Mutating a minibinder against P40896

The target is the protein with UniProt accession P40896.

Target sequence: MLMPKSVALLRIRYTLEAALARGFTTVRDCGGAEGFLKAEIRQGSLNGPRLITCGHAISQTGGHGDLRSGALPASAFDSCSCHFGQVGVVADGVPECYKAAREEFRRGADFIKIMGGGGVASPTDKISNKQFCDDEIKALVDVANSYHTYVTAHAYTAEAIQNCIKLGVKGIEHGNLLDERTAELMAELGCYLTPTLVTYKVMGSDQFSAFLGPENSRKNTEVLYKGIDAMKIAQKKKVKICFGSDLLGPLYGYQTQEFRIRGKVQTTQEILLSATVTPAEMNGLGDKLGQIKPGFIADLLMMKSNPLDDITILDEPESNILFVMKEGRIY

Starting binder sequence: GDEVRIEIWMFPIISPRLAELLKEALKLLKKEFGAELEVEIRVANGIIRLEVRIDSPEAERLREAIGMLLFELLYALMEGDPEAIERALRELKELLDEL

Predicted starting complex, target first:
Amino acid sequence: MLMPKSVALLRIRYTLEAALARGFTTVRDCGGAEGFLKAEIRQGSLNGPRLITCGHAISQTGGHGDLRSGALPASAFDSCSCHFGQVGVVADGVPECYKAAREEFRRGADFIKIMGGGGVASPTDKISNKQFCDDEIKALVDVANSYHTYVTAHAYTAEAIQNCIKLGVKGIEHGNLLDERTAELMAELGCYLTPTLVTYKVMGSDQFSAFLGPENSRKNTEVLYKGIDAMKIAQKKKVKICFGSDLLGPLYGYQTQEFRIRGKVQTTQEILLSATVTPAEMNGLGDKLGQIKPGFIADLLMMKSNPLDDITILDEPESNILFVMKEGRIY
Amino acid sequence: GDEVRIEIWMFPIISPRLAELLKEALKLLKKEFGAELEVEIRVANGIIRLEVRIDSPEAERLREAIGMLLFELLYALMEGDPEAIERALRELKELLDEL
Repeated sequence: MLMPKSVALLRIRYTLEAALARGFTTVRDCGGAEGFLKAEIRQGSLNGPRLITCGHAISQTGGHGDLRSGALPASAFDSCSCHFGQVGVVADGVPECYKAAREEFRRGADFIKIMGGGGVASPTDKISNKQFCDDEIKALVDVANSYHTYVTAHAYTAEAIQNCIKLGVKGIEHGNLLDERTAELMAELGCYLTPTLVTYKVMGSDQFSAFLGPENSRKNTEVLYKGIDAMKIAQKKKVKICFGSDLLGPLYGYQTQEFRIRGKVQTTQEILLSATVTPAEMNGLGDKLGQIKPGFIADLLMMKSNPLDDITILDEPESNILFVMKEGRIY
Repeated sequence: GDEVRIEIWMFPIISPRLAELLKEALKLLKKEFGAELEVEIRVANGIIRLEVRIDSPEAERLREAIGMLLFELLYALMEGDPEAIERALRELKELLDEL
């Protein structure tokens, strides 16, 4: 499934330009986008959103970020073919976790992404898995704290989420099986949840379900229908919620459908804050981004219609966005 | 129609301070540059609505140009740059003079 580097570069350019045109002036990438892309966007060599990156997601052997087939020897770590290159790296034990996290920061990462539980699209784990030992998670958090940033974790189940946040993980990606007690704990600890409902809807559709294979299709179905209920729980318990889509490869074109899906469970104001103020705060940018305010960075959308009246106009960006401004420049 | 109405919505949430600065800049356009852009400013749940009224059959053709100059004015106000504010107001005057 590897594509030539020249094709991968063309897809990255298209993906970045399209995301900016859809109104995403800042994107946080949780695996595959390396720090050098930030420099290229800053220099103007690529048009695209401001990137907040983790580099590679860090996984234990056999965990969600370990995309090797179970039939391959342990030495056969293969690059996942995707828009941004290799998605994850493997680290086992405290010294390897220190080194892996420091390596991502050396390469320009803004935060650390870990696999704190099993996934849908990985070949060798179950959604019910809890991943990493406590001392490994603490090591990863300690490194992120020394760089004055945070760890976010992929996790679906209440047990995996609680384990991560009790050890100092600040963010949870997905969280589809979150329960009320876990949501209360997240709110008490000031943690952030980034649900990503659109990816499960799209991957479960007739058009794309073949990408998963039989076991992963079953895992995807389980998380698809529980994710909406989890978001209702998180909202009720006042968890800080960020906007995310978790779209892989050719699915990026569906990213704005997340607005429409969230319209079924959140008010339009809650959705808009989740895509602006809350993620800016999570990433230490709450005094610079997320509002139209003196002294803030000029990331603005000019629209033909009011998204507070109908959130679905954000799922129709070509019809409703007049201009996108990022850092004072109109695109 | 002799009057064309253009609706523009700005996102994300705008602060009351910046909305006041925009109103003052539009008054300055009239006072210091002798040009008038009829703009109704409404804030709905923190999002600003700009309703621009231009009494010209060319108003819809100018929607993008007006929007771009209003964006440049907002940018100058966010930066607090008096020279950029003056420049944006002069460009608005020049556009309006072409009507």

All structures and binding effects here are computed rather than measured, so they may be mistaken.

1. Q: What does E64→V do in the binder's second helix? A: It is predicted to be harmful. The glutamate only grazes target F323, yet with valine the binder can no longer be placed reliably on the target. So light a contact hardly explains this, though valine's poor fit in helices may contribute. The starting design remains the parent sequence, the one on which the next mutant is built.

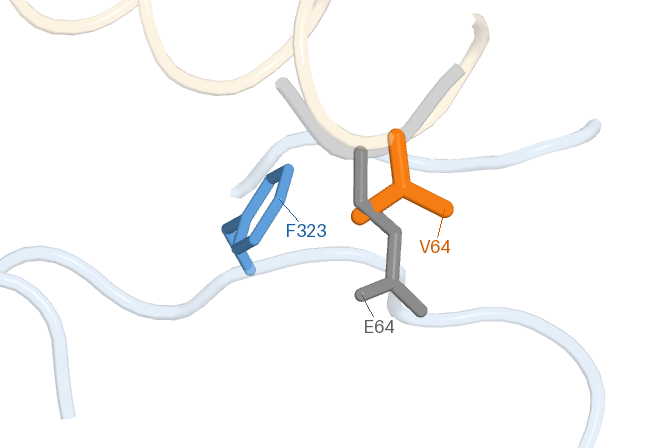
E64→V beside target F323, with the old side chain in gray, the new one in orange and target residues in blue. The close-ups each come from a single predicted structure, whose polar contacts are dashed; the text follows the consensus of the predictions, so the two can differ.

2. Q: How does L21→V fare in the binder's first helix? A: This mutation is predicted to be harmful and is dropped. Leucine just reaches target P294, while the shorter valine has no lasting partner. Farther away, some contacts form, but binder F11 and P12 lose their packing against target L301 and L300, respectively. The binder may be settling differently.

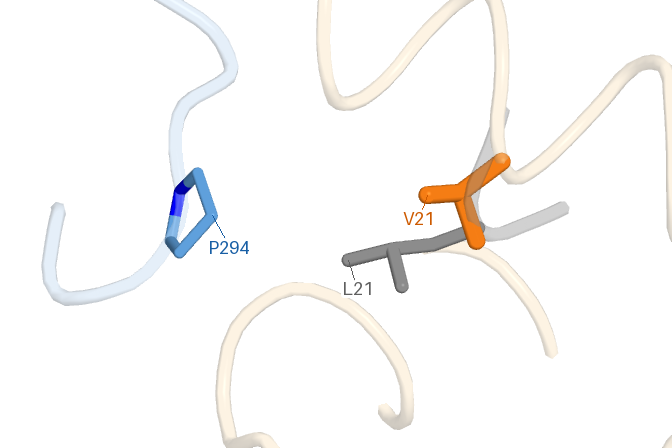
L21→V shown with target P294.

3. Q: What about A44→E in the binder's second strand? A: The prediction is that it is slightly helpful. Alanine brushes target L308, and the longer, charged glutamate brushes N306 as well. These faint contacts offer little explanation for the gain. E44 joins the parent sequence.

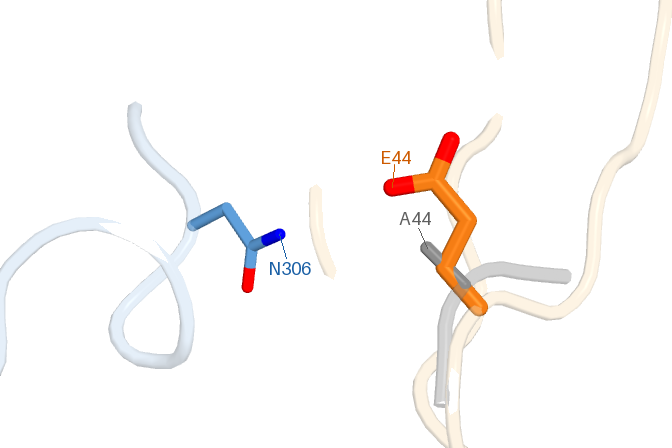
A44→E shown with target N306.

4. Q: What happens with L74→G and M78→V in the binder's second helix? A: The pair is predicted to be very harmful. Both original side chains rest against target I292 and L300. M78 also meets target F296 and A298, with a backbone hydrogen bond to G295. The mutant has no dependable bound position. Lost hydrophobic bulk and a helix loosened by glycine are plausible causes, but neither mutation is tested alone. Both are discarded.

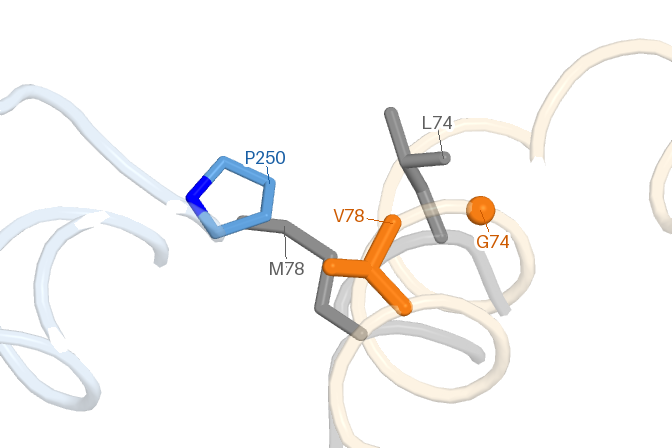
M78→V and L74→G, with the old binder laid onto the new pose and target P250 drawn.

5. Q: How does the binder respond to N45→Q in a loop, I47→N in the third strand and L74→F in the second helix? A: Together they are predicted to be very harmful, so the parent sequence stands. Beforehand, N45 and I47 lie against target L308, and L74 against target I292 and L300. Afterward, the binder's placement is too uncertain to read contacts from. A polar residue beside the target's leucine, or a crowding ring at binder position 74, could be responsible.

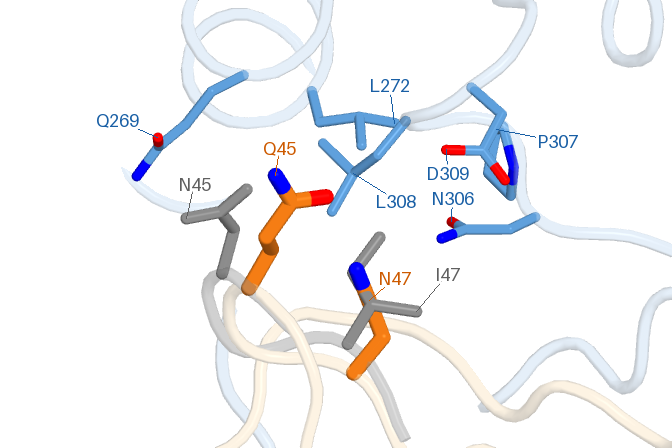
N45→Q and I47→N among target Q269, L272, N306, P307, L308 and D309.

6. Q: What comes of M10→I in the binder's first strand, R17→E in its first helix and L74→I in its second? A: This set is predicted to be helpful, and all three enter the parent sequence. I10 keeps methionine's contact with target M302, E17 sits more fully against target P294 than arginine does, and I74 holds target L300 while releasing I292. Binder S15 gains a side-chain hydrogen bond to the backbone of target I292, although some packing is lost elsewhere. The benefit may come from a better fit along this target loop, but no single mutation can claim it.

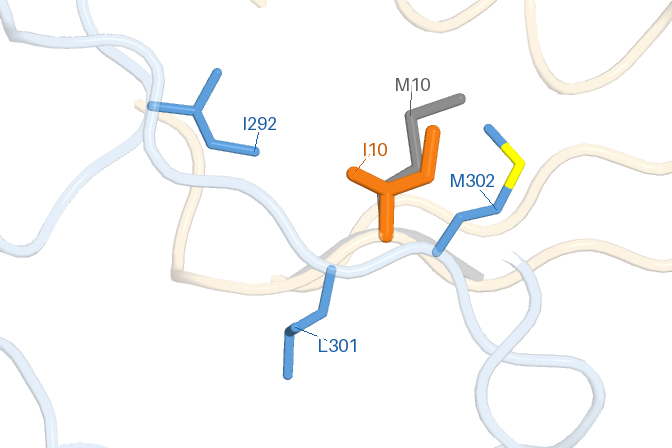
M10→I shown with target I292, L301 and M302.

7. Q: What do the binder loop mutations I14→L and N45→K do? A: They are predicted to be harmful and are not kept. Position 14 touches target I292 either way. Position 45 trades glancing contacts with target Q269 and L308 for a backbone hydrogen bond to Q269. Meanwhile, binder P12 and I74 lose target L300, binder E64 loses target F323, and binder E44 approaches the similarly negative target D309. Lost packing and repulsion may outweigh the new bond.

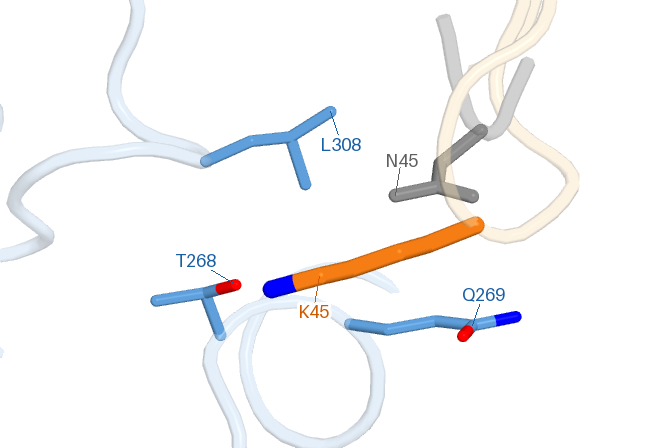
N45→K shown with target T268, Q269 and L308.

8. Q: How does F11→W play out in the binder's first strand? A: It is predicted to be harmless, with no real gain, so F11 stays. Both residues contact target L272 and form a backbone hydrogen bond with L301. The larger tryptophan also presses against target T276 and L301, while binder S15 loses its side-chain hydrogen bond. The site appears to have room for either aromatic ring.

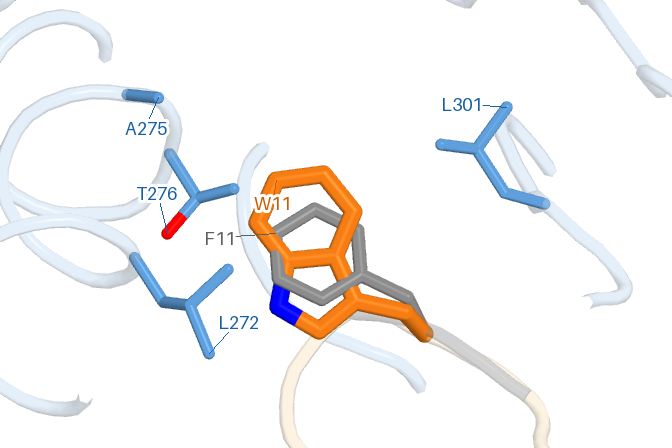
F11→W among target L272, A275, T276 and L301.

9. Q: What is the effect of S15→I, in the loop before the binder's first helix? A: The mutation is predicted to be very harmful, and serine is retained. Isoleucine preserves the backbone hydrogen bond with target I292 and the contact with K293, but it lacks the hydroxyl that serine also bonds to I292. Among other shifts, binder I10 moves from target M302 to I292, binder E17 leaves target P294, and binder E44 nears target D309. A bulky, branched side chain may be pushing its neighbors out of place.

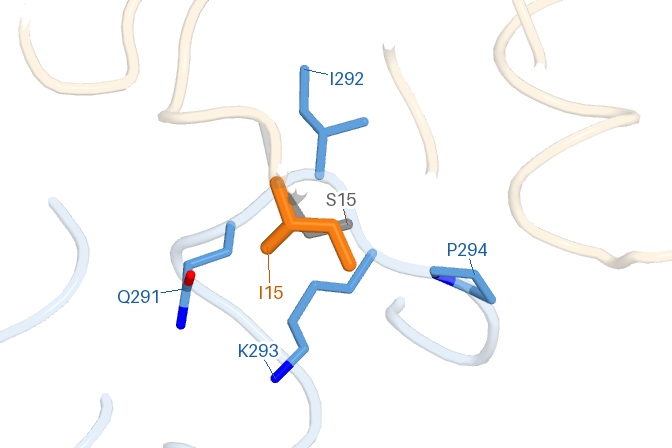
S15→I beside target Q291, I292, K293 and P294.

10. Q: What follows from I14→V in that binder loop, together with G67→L in the second helix? A: The combination is predicted to be very helpful and becomes the parent sequence. V14 still contacts target I292. Glycine only skims target M302 and F323, whereas leucine supplies a side chain that settles against M302. Binder W9, I10 and L18 gain contacts with target K304, I292 and K293, respectively, though S15 gives up its side-chain hydrogen bond. Leucine plausibly fills a gap and steadies the helix, but its share cannot be separated from valine's.

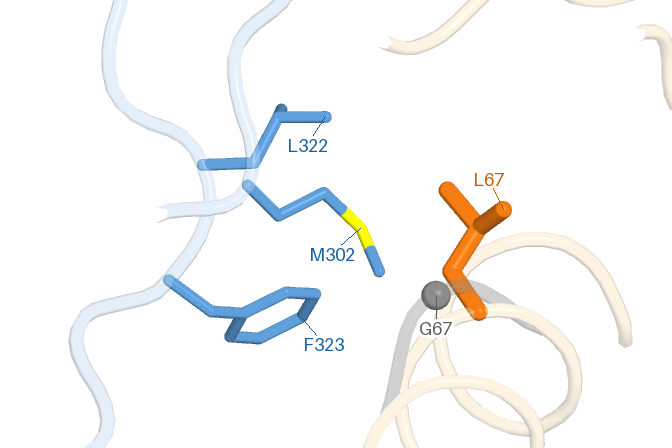
G67→L shown with target M302, L322 and F323.

11. Q: What does S15→Y do in the binder loop? A: Tyrosine is predicted to be harmful here and is set aside. The backbone bond to target I292 and the contact with K293 survive, but binder P12 loses target T276 and binder E17 loses target P294. This parent sequence already lacks serine's side-chain hydrogen bond, so size is the likelier explanation common to both isoleucine and tyrosine.

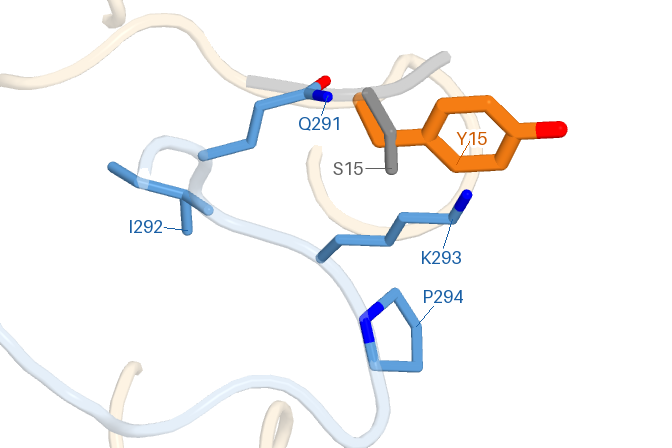
S15→Y beside target Q291, I292, K293 and P294.

12. Q: How do V14→I in the binder loop and I47→K in the third strand fare? A: They are predicted to be very harmful, leaving the parent sequence unchanged. Position 14 stays against target I292. I47 lies against target L272 and L308, while lysine instead meets N306 and forms a salt bridge with D309. Binder F11 also shifts, from target L272 and T276 toward M303, N306 and P307. The salt bridge may be poor compensation for hydrophobic packing, though restoring I14 could contribute too.

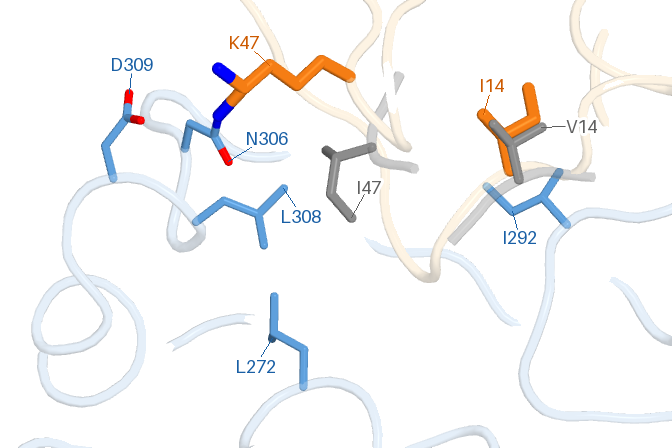
I47→K and V14→I with target L272, I292, N306, L308 and D309.

13. Q: What about E7→W and E44→W in the binder's first and second strands, plus P12→V in the loop? A: This trio is predicted to be very harmful and is not carried forward. Proline nestles among target T276, G290, Q291, I292 and L300, of which valine keeps only I292. W7 loses glutamate's light touch on target M303 and K304, and position 44 moves from the fringe of target N306 and L308 to Q269. Binder W9 also loses its backbone hydrogen bond with target M303. Proline's rigid ring may help align the strand, but either tryptophan could share the blame.

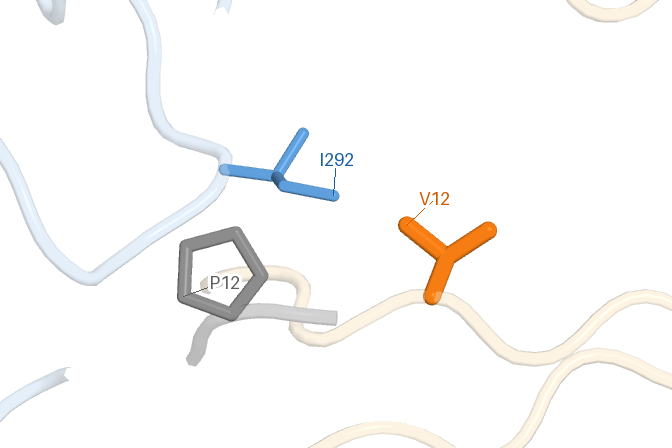
P12→V and target I292, with the old binder laid onto the new pose.

14. Q: What results from L18→Y and I74→L in the binder's first and second helices? A: The pair is predicted to be harmless but brings no advantage, so the parent sequence is kept. Tyrosine covers the same target residues as L18, namely I292, K293 and P294. Position 74 loses target L300, which binder I10 picks up in place of I292. These and other shifts seem to balance out.

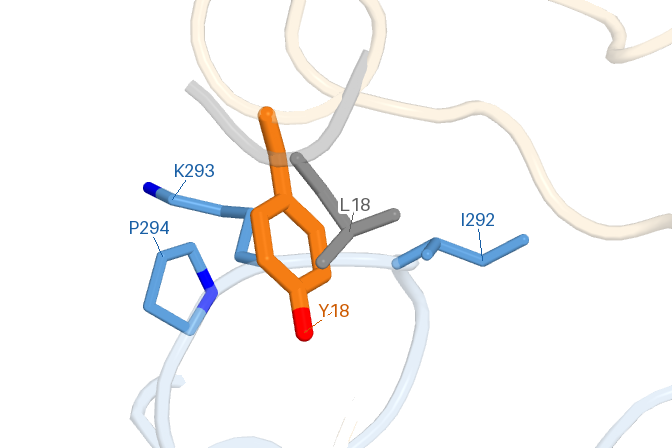
L18→Y beside target I292, K293 and P294.

The best design overall is mutant 10, which carries M10→I, I14→V, R17→E, A44→E, G67→L and L74→I. It is predicted to be far better than the start, and its interface is modelled with confidence.

Final binder sequence: GDEVRIEIWIFPIVSPELAELLKEALKLLKKEFGAELEVEIRVENGIIRLEVRIDSPEAERLREAILMLLFELIYALMEGDPEAIERALRELKELLDEL

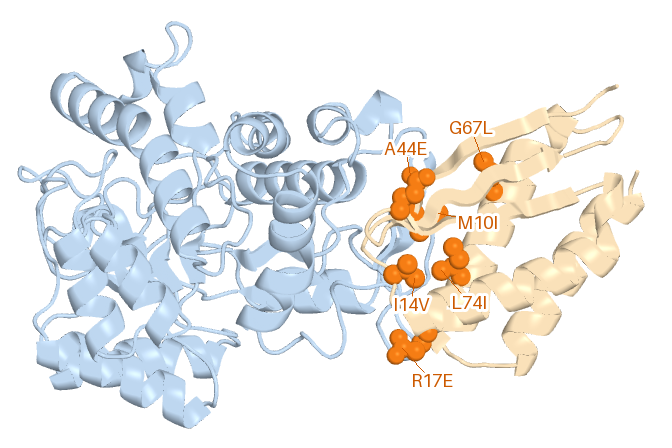
The whole final complex, with the target in pale blue, the binder in pale orange and side chains that differ from the start as orange spheres.

For this target, the predictions favor backbone pairing surrounded by hydrophobic packing. Binder W9 and F11 pair with target M303 and L301, and binder I13 and S15 with target I292. Along that stretch, the preferred pattern is an aromatic ring at 11, proline at 12 and a small serine at 15. Binder I47 adds a nonpolar contact with target L272 and L308, while position 18 appears to accept leucine or tyrosine.

On the binder's second helix, the predictions favor substantial hydrophobic side chains. L67, M68, F71, Y75 and M78 cover the target surface around A298, L300, M302, F323 and I330, supported by isoleucine or leucine at binder position 74.

The clearest things to avoid in the binder are bulk at 15 and valine at 21 or 64. Mutants with several changes also argue, less directly, against a polar or charged residue at 47, replacing P12, or shrinking 74 and 78 together.